# Toprim domain-containing protein (Archaea) and a nanobody: an interface review

The target is a Toprim domain-containing protein from Archaea; the sequence shown may be one domain of it.

Target sequence: MDPKETLETLNEIMDEMDKASRIMPIIVEGLKDRMALRSLGINGHIIVLNDGDTILGTCEKLAREWSAVIIFTDWDQKGGELAHALMDAMRSMEISYDSEYRANISALVKKDVKDVEGLPSLMRRMRMLSGGGRAVF

Starting nanobody, the first parent: EVQLVESGGGQVETGGSLRLSCQASGSVSSIAFMAWFRQRPGKEREFVATIVYRIGGPTYGSSVKGRFTISRDNAKSTVYLQMNSLKPEDTAVYYCYALAGSNESWGQGTQVTVSS

The predicted pose of the binder on its target:
């Protein structure tokens, strides 16, 4: 897939995820990941995992307010293990989760970037390489 | 594109029940989720319930949890909102919503009025 088609697909996934995040939160690993998603136009609910909480404690807090979440941890080994641990805990607590946004974006970008924080820079580079419309800074 | 048609609204006494329906047509295979929102008099539109097609689980706003149930039929073209134990505070225009890819679709709305 060429950079223009990849960028178009990424933008479509981001647009859908933004709208979904208005009714179910996106779970990310750190503040910089939330900032990265905000810069890409994700304006819904984003929850940053707290280092001080266990996985089960985090899920208990989520369950008080939410019945469904979007898991969006990094694509490195740690992020994958964390996603798996969250999914296991959520199944045991009957919290529904979506992992498809993470999987679909990973398939497009994982050879170039390993974390959510890196997405804005990658997408800017793809925009420049594709010769698309000028970015507005 | 997805077109949405709501039905089932009306007037009911406190403690009563109503069942709303939303029939989707058009590009229904691309729907990621369907939801109900409502706009109470003088208030902004607020989330009521959703059913997310990929994960199958319903989600509810805190003010309706335990009283309202969202469901869909086996054909996946229609969602329902069963509203039990209705209160005057539930009086609103109820809107059906669908997200299909990046496209949002809204129904025309159906009035629910709960009298004392």
């Amino acid at each position: 897939m060429d950079p223009k088609e990849t960028l178009e697909t990424l933008n479509e996934i981001m647009d859908e995820m933004d709208k979904a995040s208005r009714i179910m939160p996106i779970i990310v690993e750190g503040l910089k990941d939330r900032m990265a998603l905000r810069s890409l136009g994700i304006n819904g609910h984003i929850i940053v995992l707290n280092d001080g909480d266990t996985i089960l404690g985090t899920c208990e807090k989520l369950a008080r307010e939410w019945s469904a979440v979007i898991i969006f941890t990094d694509w490195d080994q740690k992020g994958g293990e964390l996603a798996h641990a969250l999914m296991d805990a959520m199944r045991s607590m009957e919290i529904s989760y979506d992992s498809e946004y993470r999987a679909n974006i990973s398939a497009l970008v994982k050879k170039d970037v390993k974390d959510v924080e890196g997405l804005p820079s990658l997408m800017r580079r793809m925009r420049m390489l594709s010769g698309g419309g000028r970015a507005v800074f | 594109e997805v077109q949405l048609v709501e039905s089932g609204g009306g007037q009911v006494e406190t403690g009563g029940s109503l069942r709303l329906s939303c029939q989707a047509s058009g590009s229904v295979s691309s729907i990621a989720f369907m939801a109900w929102f409502r706009q109470r008099p003088g208030k902004e539109r607020e989330f009521v319930a959703t059913i997310v097609y990929r994960i199958g689980g319903p989600t509810y706003g805190s003010s309706v949890k335990g009283r309202f149930t969202i469901s869909r039929d086996n054909a996946k073209s229609t969602v329902y909102l069963q509203m039990n134990s209705l209160k005057p505070e539930d009086t609103a225009v109820y809107y059906c919503y669908a997200l299909a890819g990046s496209n949002e679709s809204w129904g025309q709305g159906t009035q629910v009025t709960v009298s004392s």

Every structure and every change in binding described here is computed by a model that scores predicted interfaces; nothing has been measured. Residues are numbered sequentially along each chain as shown.

## CDR2 and CDR1: positions 54 and 33

The first variant carries R54S. In the parent, R54 in CDR2 forms salt bridges with target E16, on a helix, and D98, on a strand, and its side chain also lies against target E100. Serine is short and uncharged.

R54S is predicted to bind far worse, and the parent stays. The model no longer finds a dependable placement for the nanobody, so S54 has no contacts that can be trusted. The likely reason is the loss of a positive charge from a patch of target acids.

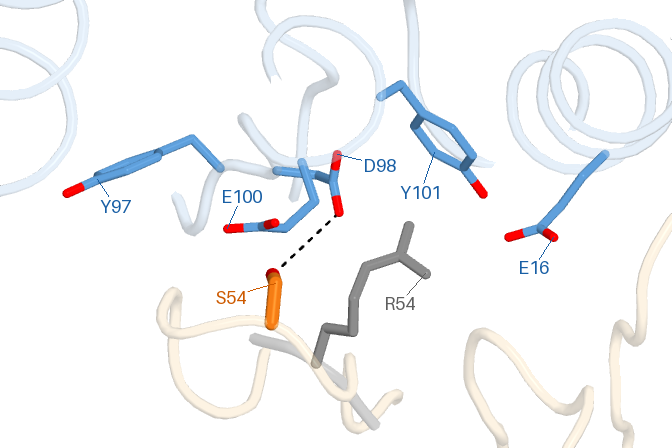
R54S in close-up, with the old side chain gray, the new one orange and target residues E16, Y97, D98, E100 and Y101 blue. Only one of the repeated predictions is pictured each time, with dashes for its possible hydrogen bonds; the text counts only contacts that most of the models share.

The next variant carries F33L. F33 sits in CDR1 and touches target A20 and I23, two nonpolar residues on the same helix as E16. Leucine keeps the nonpolar character but gives up the aromatic ring.

By the score, F33L is superior, and it becomes the parent. L33 keeps I23 and lets go of A20, which binder L99 now covers. Binder A32 gains contact with E16, and the backbone of G101 gains a hydrogen bond to E16, while the S102 backbone loses its bond to K19. A smaller side chain may let the neighboring loops settle closer to the helix.

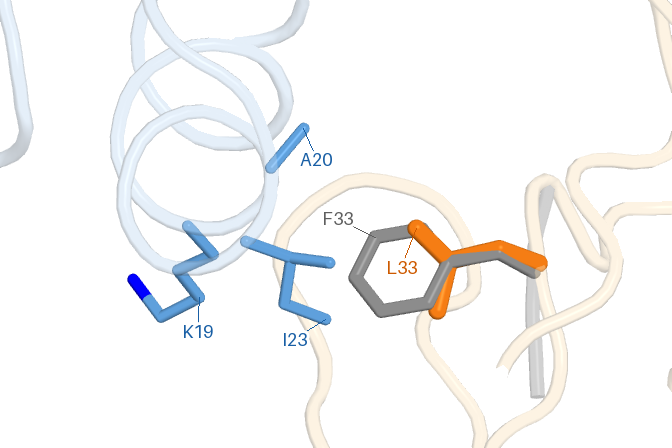
F33L beside target residues K19, A20 and I23.

## CDR3 against the helix

L99E changes the center of CDR3. L99 rests against target E16, K19 and A20, making it one of the broadest nonpolar contacts in the parent. Glutamate is similar in length but negatively charged, with both an acid and a lysine nearby.

Computed binding goes down by a large margin, and the parent is kept. The pose is no longer reliable, so any pairing between E99 and K19 cannot be assumed. Placing a negative charge near E16 while removing a nonpolar side chain probably costs more than K19 can repay.

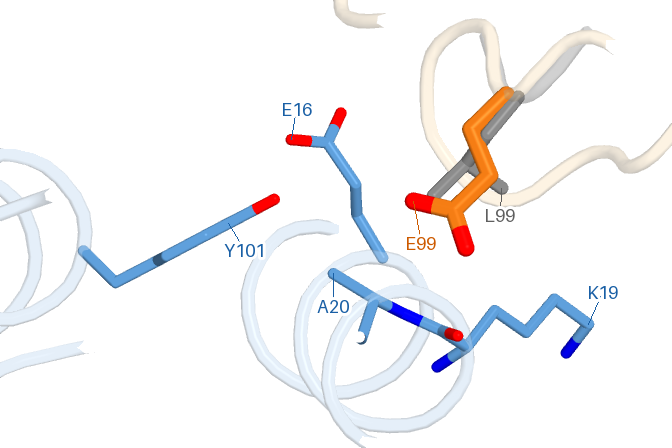
L99E laid onto the parent's pose, with target residues E16, K19, A20 and Y101.

T59W+E104I joins two edges of the interface. T59, in CDR2, touches target S67 and A68; E104, in CDR3, lies against target K19. The first mutation adds a large aromatic side chain, and the second replaces an acid with a nonpolar residue.

The pair is expected to be a far weaker binder, so the parent does not change. Neither new residue has a dependable contact. Tryptophan may be too bulky beside S67 and A68, but the loss of negative charge near K19 could also matter, and this variant cannot separate the two.

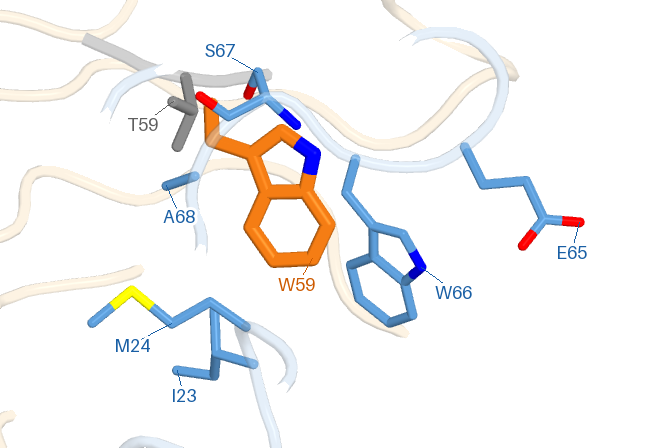
T59W near target residues I23, M24, E65, W66, S67 and A68.

L33W+E104W returns to CDR1 and to the same acid in CDR3. L33 touches target I23, and E104 again lies against K19. Both positions receive the largest natural side chain.

This variant is computed to be strongly unfavorable, and the parent stands. Again the placement is lost. Tryptophan exceeds both the leucine and the earlier phenylalanine at position 33, so crowding is plausible there, but the change at 104 is an equally open explanation.

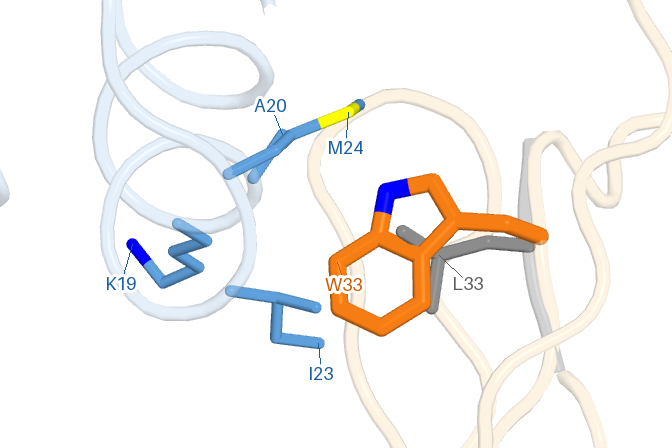
L33W laid onto the parent's pose, with target residues K19, A20, I23 and M24.

A100R+S102A alters two small CDR3 residues. A100 has no steady contact with the target, while S102 sits against target D15. One mutation adds a long, positively charged side chain; the other removes a hydroxyl.

Computed binding is essentially unchanged, and the parent is retained. R100 makes only a marginal contact with E16, and A102 still rests against D15. The hydroxyl of S102 therefore seems to matter little, unless R100 is hiding a small cost.

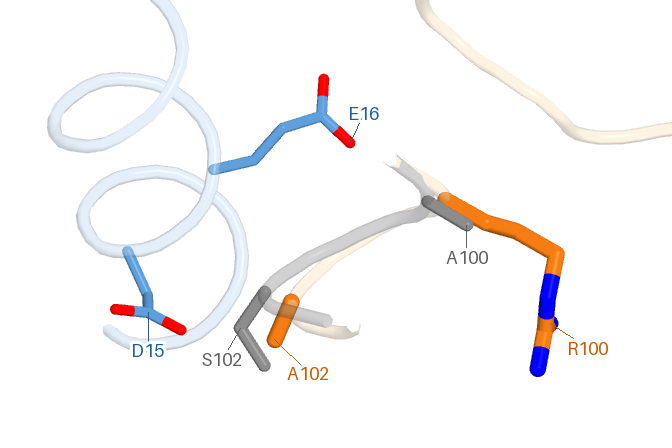
A100R+S102A near target residues D15 and E16.

## Across the three loops

A32I+R54L pairs CDR1 with CDR2. A32 touches target E16. R54 holds its salt bridges with E16 and D98 and now lies against both E100 and Y101. Isoleucine enlarges the first position, and leucine removes the charge from the second.

The variant is predicted to bind far worse, leaving the parent in place, and its pose is not dependable. Leucine offers nonpolar bulk but cannot replace arginine's charge among the acids, which fits the result of R54S. Whether I32 adds to the damage is unknown.

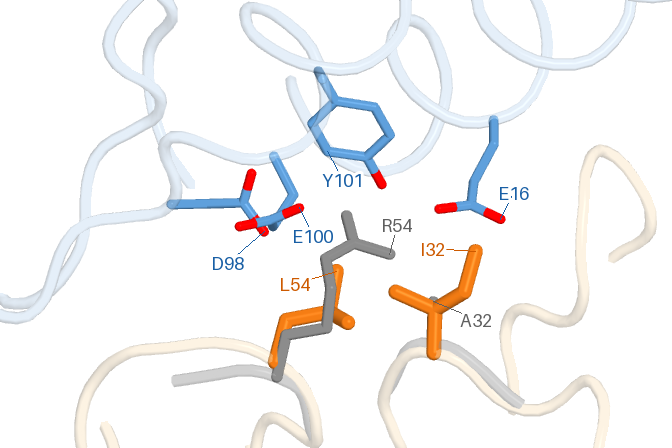
A32I+R54L laid onto the parent's pose, with target residues E16, D98, E100 and Y101.

L99W+G101Y puts two aromatic residues into CDR3. L99 covers E16, K19 and A20, and G101 makes a backbone hydrogen bond to E16. Tryptophan remains largely nonpolar but is much larger than leucine, and tyrosine gives position 101 a sizable side chain where glycine has none.

By the score this is far inferior, and the parent remains. No reliable contacts survive at either position. Excess bulk in a closely packed stretch is a reasonable inference, though the fault could lie with either mutation or both.

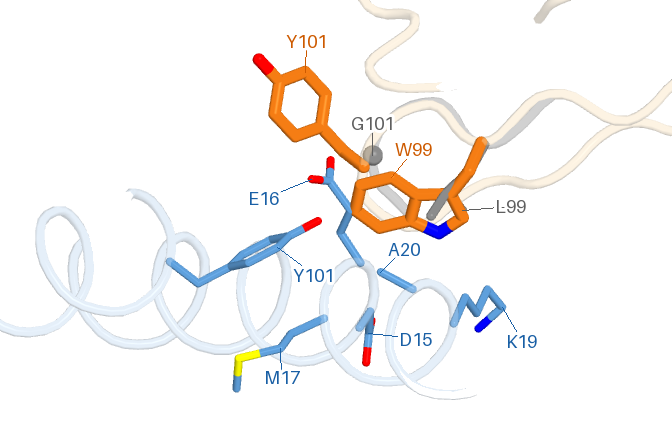
L99W+G101Y laid onto the parent's pose, with target residues D15, E16, M17, K19, A20 and Y101.

M34I+A100K changes two residues that make no steady contact with the target. M34 belongs to CDR1, and A100 to CDR3. Isoleucine is a branched nonpolar replacement for methionine; lysine brings a positive charge.

The pair is expected to be a stronger binder and becomes the parent. I34 still has no steady contact, and K100 only grazes target E16. These contacts do not explain the gain, and it cannot be assigned to either mutation.

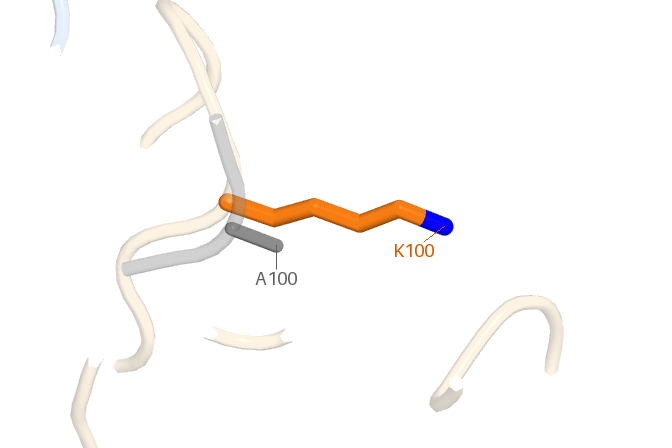
A close-up of A100K from the M34I+A100K variant, with no target residue near enough to be drawn.

## CDR2 glycine, CDR3 core and the charged patch

G57A adds a single methyl group in CDR2. G57 has no steady contact with the target.

The score barely distinguishes this variant from the parent, which keeps its place. A57 reaches target S96 only marginally. So small a nonpolar group probably has little to offer there.

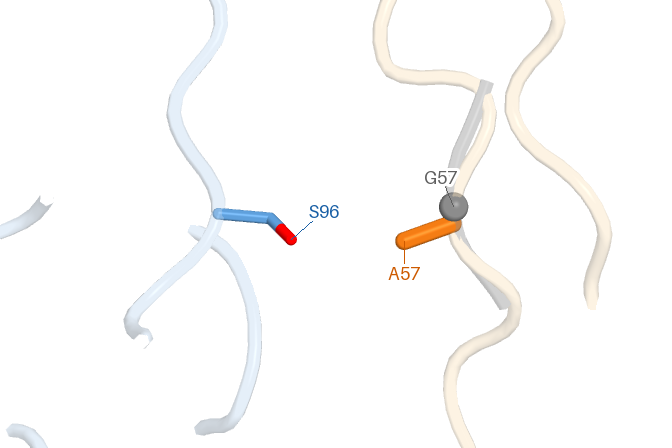
G57A near target residue S96.

L99I is a close substitution in the CDR3 core. L99 touches E16, K19 and A20; isoleucine has the same atoms in a different branching pattern.

Predicted binding holds about level, and L99 stays in the parent. I99 keeps E16 and K19 but loses A20, while the S102 backbone gains a hydrogen bond to K19. Similar size and nonpolar character probably account for the tolerance.

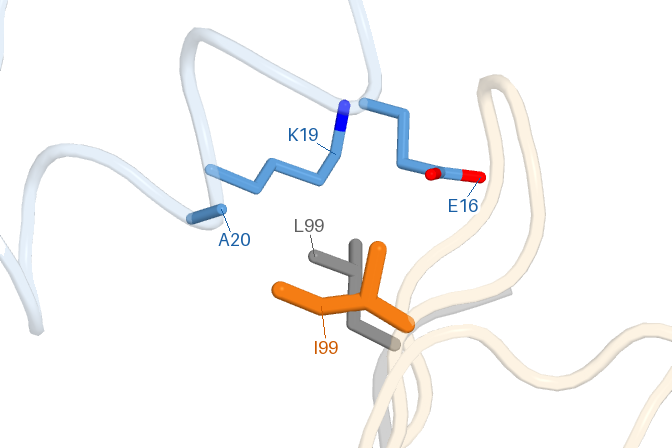
L99I against target residues E16, K19 and A20.

R54T+S102E changes both ends of the acidic patch. R54 keeps its salt bridges with E16 and D98, touches E100 and Y101, and also hydrogen-bonds to Y101. S102 sits against D15. Threonine is polar but uncharged, and glutamate adds a negative charge.

The variant is computed to be far less favorable, so the parent is unchanged. Neither replacement has a trustworthy contact. Both mutations make the binder less positive near target acids, which likely hurts, but their separate shares are unknown.

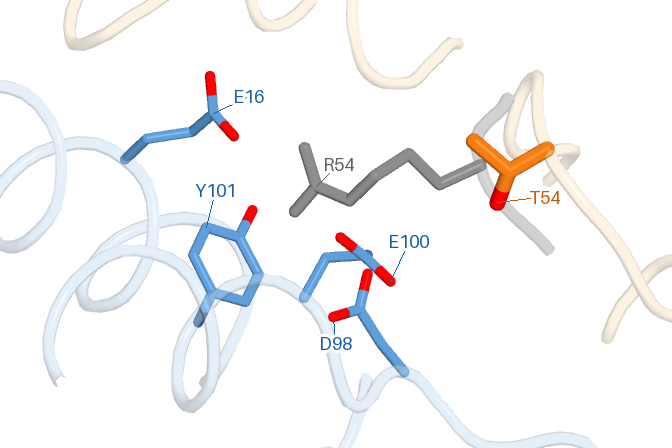
R54T laid onto the parent's pose, with target residues E16, D98, E100 and Y101.

## The CDR2 edge and the center of the interface

P58L+T59A changes neighboring CDR2 residues. P58 has no steady contact with the target, while T59 touches S67 and A68. Leucine is more flexible than proline, and alanine is smaller than threonine.

Computed binding goes up, and this variant becomes the parent. L58 makes marginal contacts with S67 and S96; A59 keeps S67 but loses A68. The contacts give no clear reason for the improvement, and the two mutations are not separated.

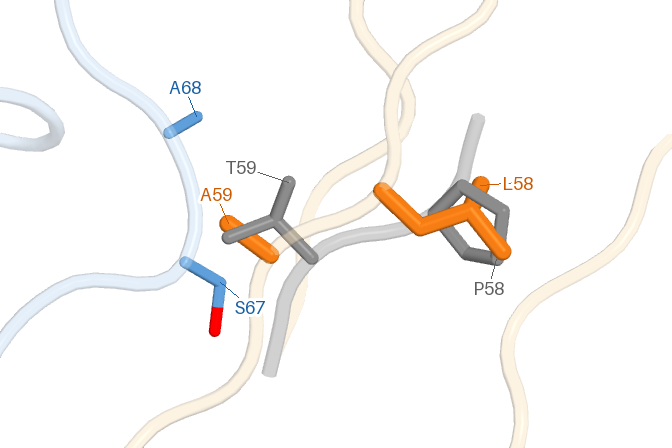
P58L+T59A near target residues S67 and A68.

I55L makes another subtle change in side-chain shape. I55 lies in CDR2 against target S96, Y97 and D98, all on one strand.

I55L is predicted to bind far worse, and the parent is kept. L55 still meets Y97 and D98 but no longer S96. Since the two side chains match in size and polarity, the difference in branching is the likely cause, although one lost contact seems modest beside so large a drop.

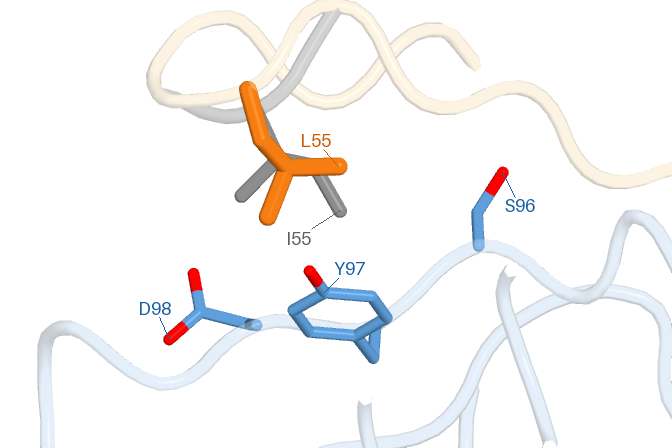
I55L beside target residues S96, Y97 and D98.

L99D+G101N returns to the CDR3 core. L99 still covers E16, K19 and A20, and the backbone of G101 still hydrogen-bonds to E16. Aspartate is short and negative; asparagine gives position 101 a polar side chain.

By the score, the pair is far inferior, and the parent remains. No dependable pose is found. A negative charge near E16 in place of a nonpolar side chain probably contributes, as it may with L99E, but N101 could share the blame.

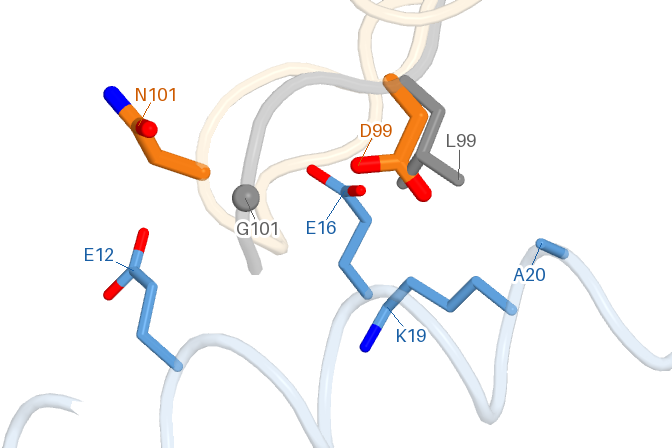
L99D+G101N laid onto the parent's pose, with target residues E12, E16, K19 and A20.

V52I enlarges a nonpolar residue in CDR2. V52 rests against target M24, in the loop just after the helix that carries E16 and I23. Isoleucine extends the side chain by one carbon.

This variant is expected to be a stronger binder and becomes the parent. I52 keeps its contact with M24, even though R54 loses its contact with E100 and its hydrogen bond to Y101. A little more nonpolar surface near M24 may outweigh those losses.

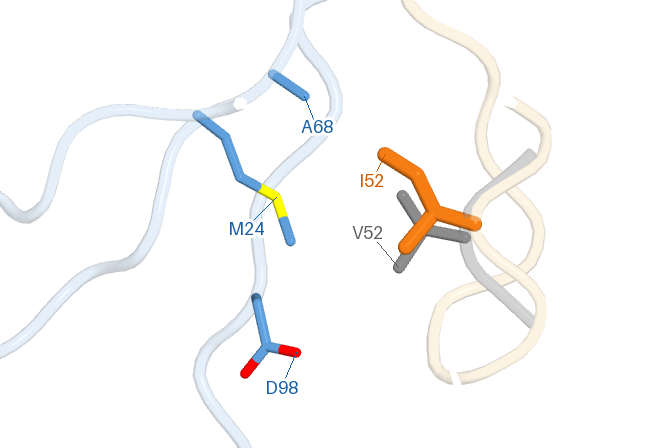
V52I near target residues M24, A68 and D98.

## The assembled interface

The best design is the V52I variant, which carries F33L, M34I, A100K, P58L, T59A and V52I together. It is predicted to bind far better than the starting nanobody, with a confident modelled interface.

Best design: EVQLVESGGGQVETGGSLRLSCQASGSVSSIALIAWFRQRPGKEREFVATIIYRIGGLAYGSSVKGRFTISRDNAKSTVYLQMNSLKPEDTAVYYCYALKGSNESWGQGTQVTVSS

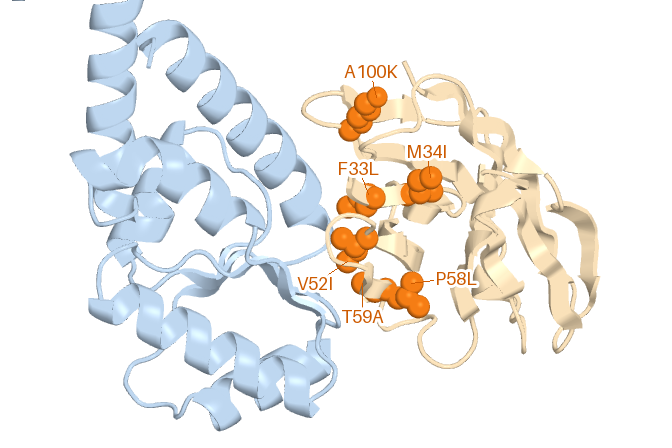
The whole complex, with the target pale blue, the binder pale orange and the side chains that differ from the start shown as orange spheres.

## What this target wants from a binder

The predictions favor a positive charge at binder position 54, facing target E16 and D98. Arginine is the only residue there that keeps a dependable pose: serine fails alone, while leucine and threonine fail in company with other mutations.

At position 99, they favor a medium-sized nonpolar side chain against E16, K19 and A20. Leucine and isoleucine perform alike. Glutamate fails alone; aspartate and tryptophan fail alongside changes at G101, so glycine at 101 is the cautious choice rather than a proven need.

Around target I23 and M24, modest nonpolar residues suit best: leucine at 33 and isoleucine at 52. Isoleucine at 55 deserves protection, since even leucine is computed to be much worse against the strand at S96, Y97 and D98. Alanine at 59 works beside S67 when paired with leucine at 58, whereas tryptophan at 59 appears only in a failed pair.

Keeping E104 is prudent. In the best design it lies against K19 and forms a salt bridge with target R22, and both variants that replace it fail, though each also carries another mutation. Lysine at 100 and isoleucine at 34 come as a favorable pair whose benefit the contacts do not explain. Above all, the predictions warn against adding negative charge near E16, removing the positive charge at 54, or forcing large aromatic residues into the places where the loops already fit closely.